The binder covers an exposed sheet edge, with neighbouring helices and loops, on a PucR family transcriptional regulator from Erysipelotrichia. All structures and binding changes here are a computer's predictions, not laboratory observations.

Target sequence: MVKYYFFISQKDINAERFNAALVSSYKNIFSITFFDGRSGYVLSDEHLYDYLESLIPVIMSDTDNSYQFLMSHDDSQVSRTAMKKMTKSRGVHLSTMADILLNLALENDFELISLAKRQYAAISRPLMVTAEMFISCGLNASLAAKKLYVHRNTFAYRLNQFIEATNLDIRDFHNALFFNIFTKLISNSRIQ

Starting binder: MSSSFKGTTLNLGSEEDEDRTERIAKAMLRRAERYGHEFLAPQAENAKEILKQLEEYRAKKKQ

Folding the sequences together gives this model.
């Protein structure tokens, strides 16, 4: 599964040193993209997240810099807004989209959820029900299918339709958590 | 490279890396074009840049 690791630095980044530090530290760096001298993203697999908390201090030492990282499922207006807003988090070097979505809502900043609502506006009610049941069953498709009174194959088809319609594979825990928080927040009339 | 650099660097060490990069970039582009181009426009732009760089890399290898 492909993940986008957005970054923002304290100082201008030496791209050659930064790229070398990342590639020497983790085997599945697919690409590194810079938006400017202090921001961009690393394209990698989902496993980089598990190592990144321990890798960040090494990268900071190797490059003489400080970074904040955000793991996301896409490169969208929502993801880029979350990246820009993550600088409000004191002392946090690694965040997820779920973390940022929740923290901004708790701070009464509804810009991100409003953008996400627009991006996901086209999800049909049957696909919403499918996704919500899947998450409420602890990502257990067999249990979710049983509770919806549908055959397992029908549920798997609908789950795949959800993933295709949203570009959000909720079989991944962090994606599921993001979507769960999203659906709970949009049920609040103040956010609408 | 300057500290103001804007651009994408690919990590290409094998034909497997090239094929994986192509598959990823094509999926990025397909999904961006399918799901509301406006919200995923950054993804489409970067996917096109990745594919362009990969094509140039492969062309140099044939020379």
């Amino acid at each position: 599964m492909v993940k986008y690791y957005f970054f923002i630095s304290q100082k201008d980044i030496n791209a050659e040193r930064f790229n070398a530090a990342l590639v020497s530290s983790y085997k599945n760096i697919f690409s590194i993209t810079f938006f400017d001298g202090r921001s961009g993203y690393v394209l990698s697999d989902e496993h980089l997240y598990d190592y990144l908390e321990s890798l960040i201090p090494v990268i900071m030492s190797d490059t003489d810099n400080s970074y904040q990282f955000l793991m996301s499922h896409d490169d969208s207006q929502v993801s880029r807004t979350a990246m820009k807003k993550m600088t409000k988090s004191r002392g946090v070097h690694l965040s997820t989209m779920a973390d940022i979505l929740l923290n901004l809502a708790l701070e009464n900043d509804f810009e991100l959820i409003s953008l996400a609502k627009r991006q996901y506006a086209a999800i049909s009610r049957p696909l919403m029900v499918t996704a919500e049941m899947f998450i409420s069953c602890g990502l257990n498709a067999s249990l979710a299918a049983k509770k919806l009174y549908v055959h397992r194959n029908t549920f798997a088809y609908r789950l795949n339709q959800f993933i295709e319609a949203t570009n959000l594979d909720i079989r991944d825990f962090h994606n599921a958590l993001f979507f769960n928080i999203f659906t709970k927040l949009i049920s609040n009339s103040r956010i609408q | 490279m300057s500290s103001s650099f804007k651009g994408t660097t690919l990590n290409l060490g094998s034909e497997e890396d090239e094929d994986r990069t192509e598959r990823i970039a094509k999926a990025m582009l397909r999904r961006a074009e399918r799901y509301g181009h406006e919200f995923l426009a950054p993804q489409a732009e970067n996917a096109k840049e990745i594919l362009k760089q990969l094509e140039e890399y492969r062309a140099k290898k044939k020379q």

The binder lays a strand along the target's sheet and rests two helices beside it. Each mutant changes several binder residues in the parent sequence, the best design so far, so causes can only be inferred.

Q: Binder F39 packs against target Q77, R118 and Q119, while S3, R34 and I50 only graze the target. Is S3R/R34M/F39S/I50L a stronger binder, weaker, or unchanged?

A: Much weaker, by prediction. S39 hydrogen-bonds to target Q77 and Q119 but loses R118. Small polar contacts may not replace a ring's broad surface.

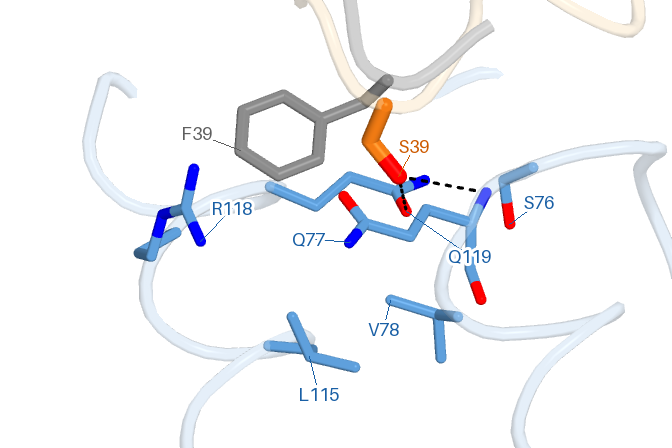
F39S near target Q77, R118 and Q119, with the old side chain gray, the new orange and target residues blue. The close-ups each come from a single predicted structure, whose polar contacts are dashed; the text follows the consensus of the predictions, so the two can differ.

Q: Binder R20 rests on target F30, S4 brushes target D36 and G37, and M1 has no lasting contact. Would you expect M1Q/S4I/R20K to destabilise the complex?

A: Yes, it is likely far less stable. K20 still reaches target F30, although binder K6 leaves target F35. The contacts explain little of the drop.

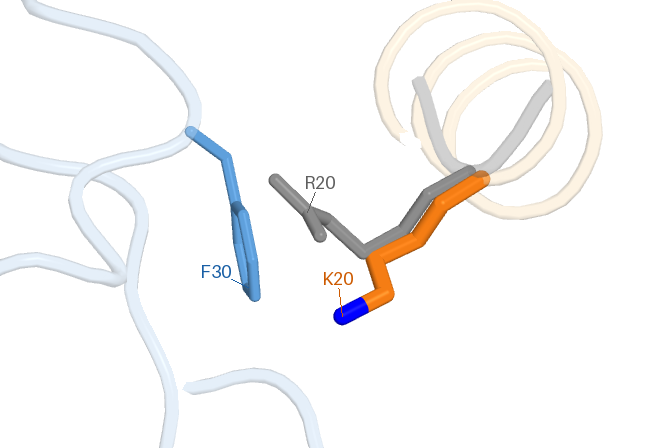
R20K beside target F30.

Q: Binder G7 pairs backbones with target F34, E38 bonds to target Q77, L40 lies on target D74 and S76, and R30 has no steady partner. Does G7Q/R30K/E38R/L40G undermine the parent sequence's predicted binding?

A: Yes, severely. No reliable bound arrangement emerges. Glycine removes a packing side chain and may loosen the second helix.

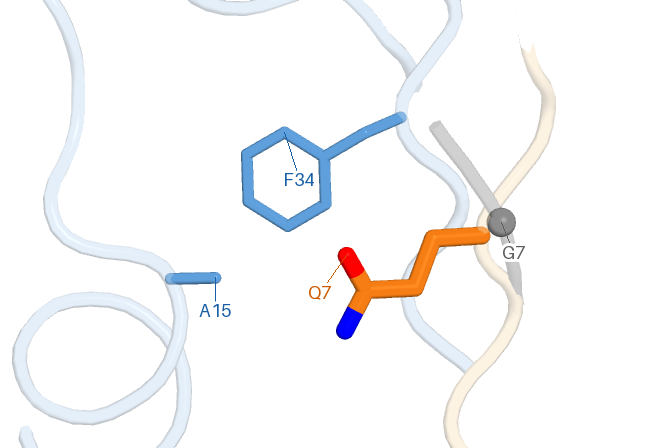
G7Q near target A15 and F34.

Q: Binder I24 packs against target V2 and F30, R31 bonds to target N167, and L10 skims target F30 and S31. Does L10M/I24R/R31D weaken binding?

A: Yes, greatly in the model, which cannot place the binder confidently. Arginine probably suits the greasy patch under position 24 poorly.

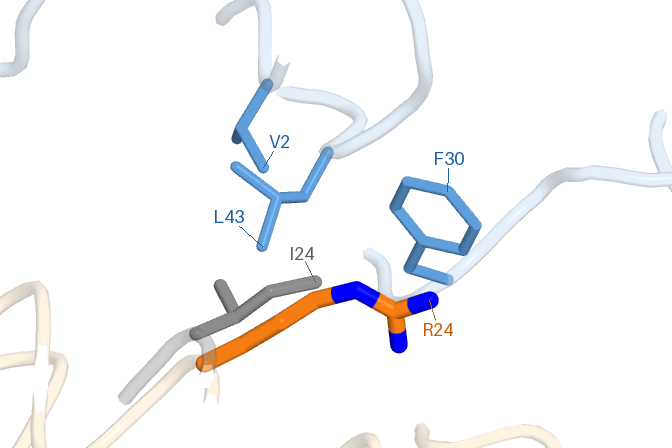
I24R near target V2, F30 and L43.

Q: Binder L10 and I50 lightly touch target S31, and L40 covers target D74 and S76. How does L10G/L40G/I50P fare against the parent sequence?

A: Far worse in prediction, with its placement uncertain. Two glycines and a mid-helix proline could disrupt the binder's own fold.

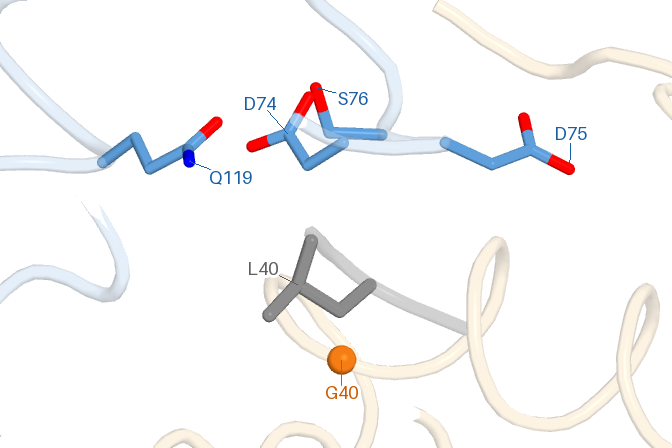
L40G, overlaid on the earlier design's pose, near target D74 and S76.

Q: Binder G7 and N11 hydrogen-bond along the target's sheet edge, F39 lies against target Q77, R118 and Q119, and R30 lacks a partner. Is G7F/N11F/R30E/F39Y stronger, weaker, or unchanged?

A: It is predicted to be stronger and becomes the parent sequence. F7 keeps its backbone pairing and packs against target A15 and F34. F11 trades hydrogen bonds for packing across target N19, V23, I29, S31 and I32. Y39 retains target R118 and Q119, while E30 stays free. Covering hydrophobic surface with two new rings plausibly helps.

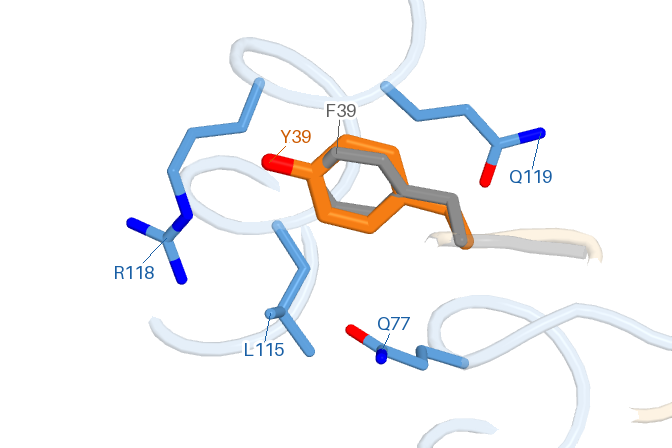
F39Y beside target Q77, R118 and Q119.

Q: Binder S4 bonds to target R80, T8 bonds to target T33, and Y35 now rests on target E164 and A165. Would you expect S4E/T8H/Y35H to destabilise the complex?

A: Yes, a large loss is expected. H8 keeps target T33, and H35 bonds to the target backbone at E164 and A165. However, E4 loses target R80 and binder K6 unpairs from target F34, so the loop may sit less well.

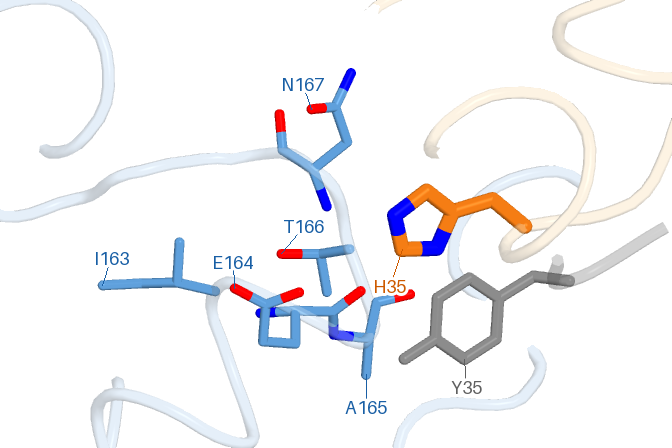
Y35H beside target E164 and A165.

Q: Binder K6 pairs with target F34, T8 bonds to target T33, Y35 meets target E164 and A165, and M1 is free. Does M1Y/K6R/T8Q/Y35I undermine the parent sequence?

A: Yes, predicted binding falls sharply. Q8 pairs with target F34, R6 only grazes it, and I35 finds no steady partner. The strand may have shifted.

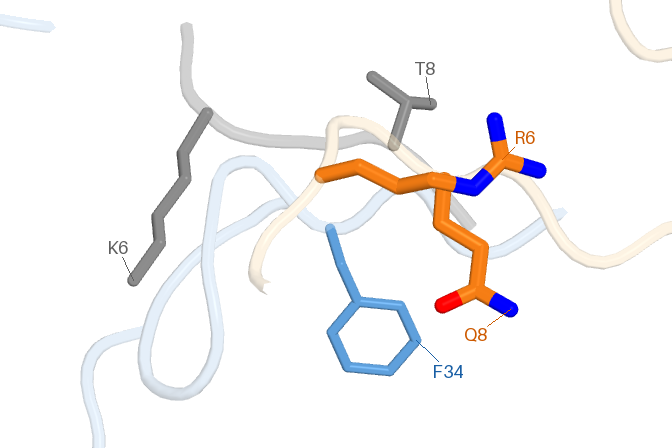
T8Q and K6R near target F34, with the old binder overlaid on the new pose.

Q: Binder F7 covers target A15 and F34, F11 spans the patch around target V23 and I29, and R20 meets target F30. Does F7L/F11L/R20N weaken binding?

A: Yes, markedly by prediction, leaving no dependable bound structure. Leucine is hydrophobic too, but may be too small to replace these rings.

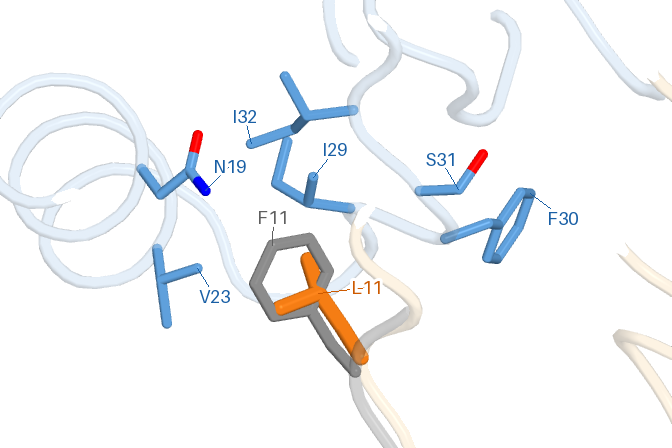
F11L near target V23, I29 and I32.

Q: Binder S4 and P42 contact target R80, Y35 meets target E164 and A165, and Y39 lies on target R118 and Q119. How does S4W/Y35I/Y39N/P42E fare?

A: Far worse, in the model. E42 forms a salt bridge with target R80 and I35 packs against target A165 through N167, but W4 touches nothing steadily and N39 abandons target R118 and Q119. Losing the ring at 39 is again a suspect.

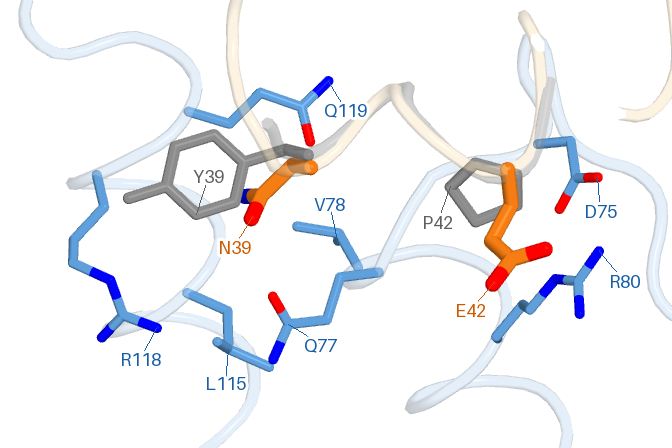
Y39N and P42E near target Q77, R80, R118 and Q119.

Q: Binder F7 packs against target A15 and F34, I24 against target V2 and F30, and Y35 against target E164 and A165. Is F7N/I24M/Y35Q stronger, weaker, or unchanged?

A: The prediction is weaker. M24 keeps both partners, but N7 retains only backbone pairing and Q35 loses contact. Both polar replacements give up packing, a likely cost.

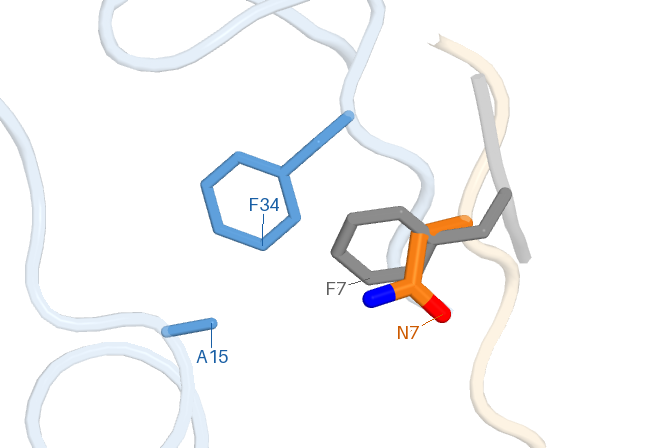
F7N near target A15 and F34.

Q: Binder M28 touches target Y4, Y35 rests on target E164 and A165, and P42 meets target R80. Would you expect M28H/Y35I/P42G to destabilise the complex?

A: No, it is likely stabilised, and this mutant becomes the parent sequence. H28 packs against target V2 and Y4 and hydrogen-bonds to the latter. I35 covers target A165 and T166, G42 makes only glancing contacts, and binder R34 gains a bond to target E164's backbone. Histidine's polar ring may suit the tyrosine. Y35I also appeared in two unsuccessful mutants, so its contribution is unclear.

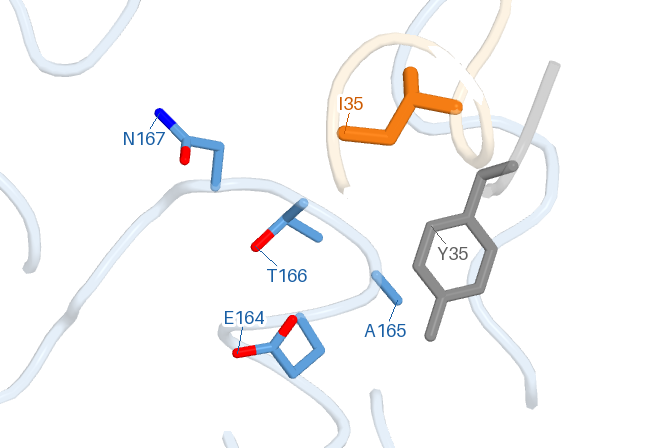
Y35I beside target A165 and T166.

Q: Binder F7 covers target A15 and F34, I24 meets target V2 and F30, R34 salt-bridges target E164, and Q43 grips target D75's backbone and touches target Y4. Does F7V/I24V/R34K/Q43W undermine the parent sequence?

A: Yes, heavily in prediction. The smaller valines lose target A15 and F30. W43 bonds to target Y4 but releases D75, and both salt bridges to target E164, from binder positions 31 and 34, vanish. These losses probably add up.

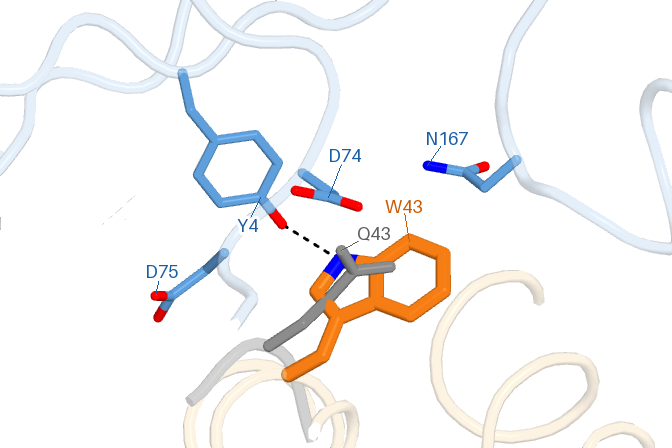
Q43W near target Y4, D75 and N167.

Q: Binder K6 lies on target F35 near the like charge of target R80, R20 meets target F30, and I35 covers target A165 and T166. Does K6I/R20I/I35L weaken binding?

A: Yes, the computed loss is large. I20 keeps target F30, but I6 leaves target F35 and L35 loses target T166. Lost packing may outweigh any relief from repulsion.

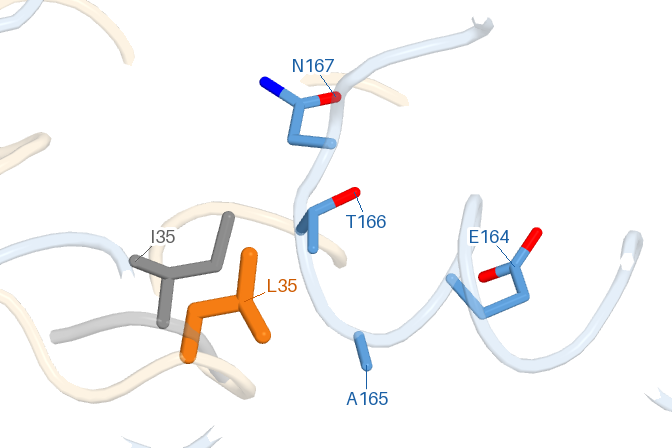
I35L near target A165 and T166.

Q: Binder F5 touches target D36, F11 spans target N19, V23, I29, S31 and I32, and L40 meets target S76. How does F5Q/F11Y/L40Y fare?

A: Worse, by prediction. Y40 adds hydrogen bonds to target D74, Q119 and T166, yet Q5 loses contact and Y11 loses target N19. A hydroxyl may fit poorly in that largely nonpolar patch.

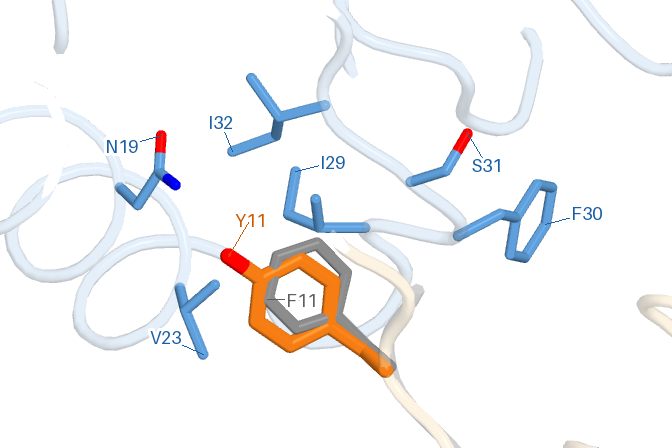
F11Y near target N19, V23, I29 and I32.

Q: Binder K6 rests on target F35, F11 fills the patch around target V23, and I50 skims target S31 and L43. Is K6Y/F11A/I50V stronger, weaker, or unchanged?

A: Much weaker, the model suggests. Y6 packs against target T33 and F35, V50 loses contact, and A11 reaches only target F30. The uncovered patch is a likely cause.

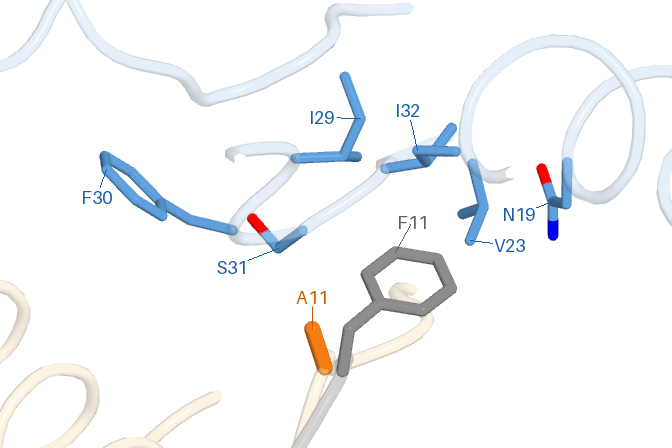
F11A near target V23, I29, F30 and I32.

Q: Binder F5 meets target D36, F7 covers target A15 and F34, and I35 touches target A165 and T166. Would you expect F5I/F7I/I35L to destabilise the complex?

A: Yes, it is likely less stable. L35 keeps both partners and adds target N167, but I5 only brushes the target and I7 retains just its backbone pairing. Missing aromatic packing may again matter.

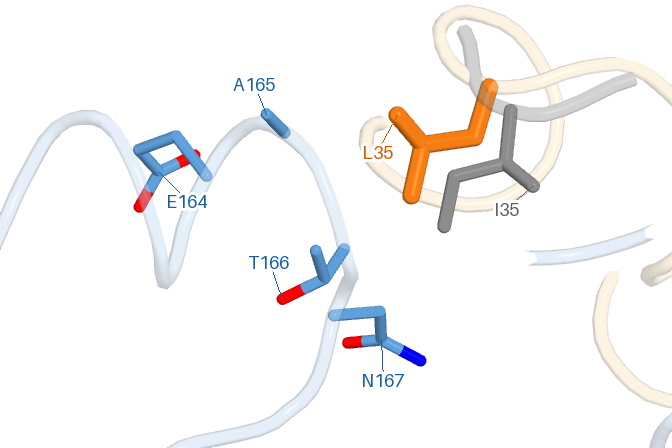
I35L beside target A165, T166 and N167.

The best design carries G7F, N11F, M28H, R30E, Y35I, F39Y and P42G, and is predicted to bind far better than the start, with a confidently modelled interface: MSSSFKFTTLFLGSEEDEDRTERIAKAHLERAERIGHEYLAGQAENAKEILKQLEEYRAKKKQ

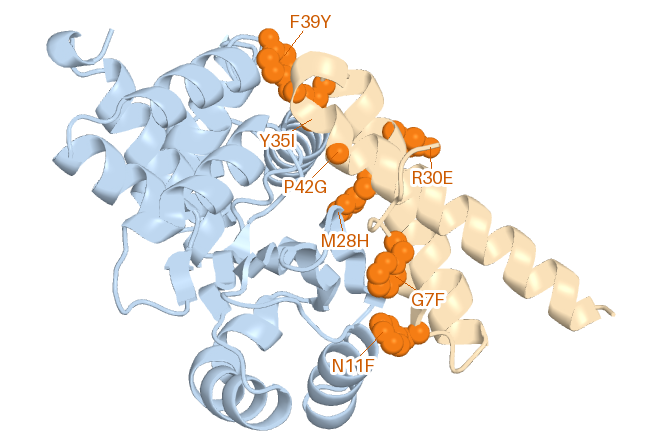
The final complex, with the target pale blue, the binder pale orange and changed side chains as orange spheres.

For this target, the predictions favor a binder strand paired with target I32 and F34, carrying phenylalanines at 7 and 11 to cover nearby hydrophobic surface. They also favor an aromatic ring at 39 against target R118 and Q119, and hydrophobic side chains at 24, over target V2 and F30, and at 35, over target A165. The best design adds binder H28 against target Y4, R31 and R34 against target E164, and Q43 on target D75's backbone.

No mutation was tested alone, but the predictions argue against shrinking those rings, putting charge at 24, stripping the side chain from 40, or counting on extra polar contacts to repay lost packing.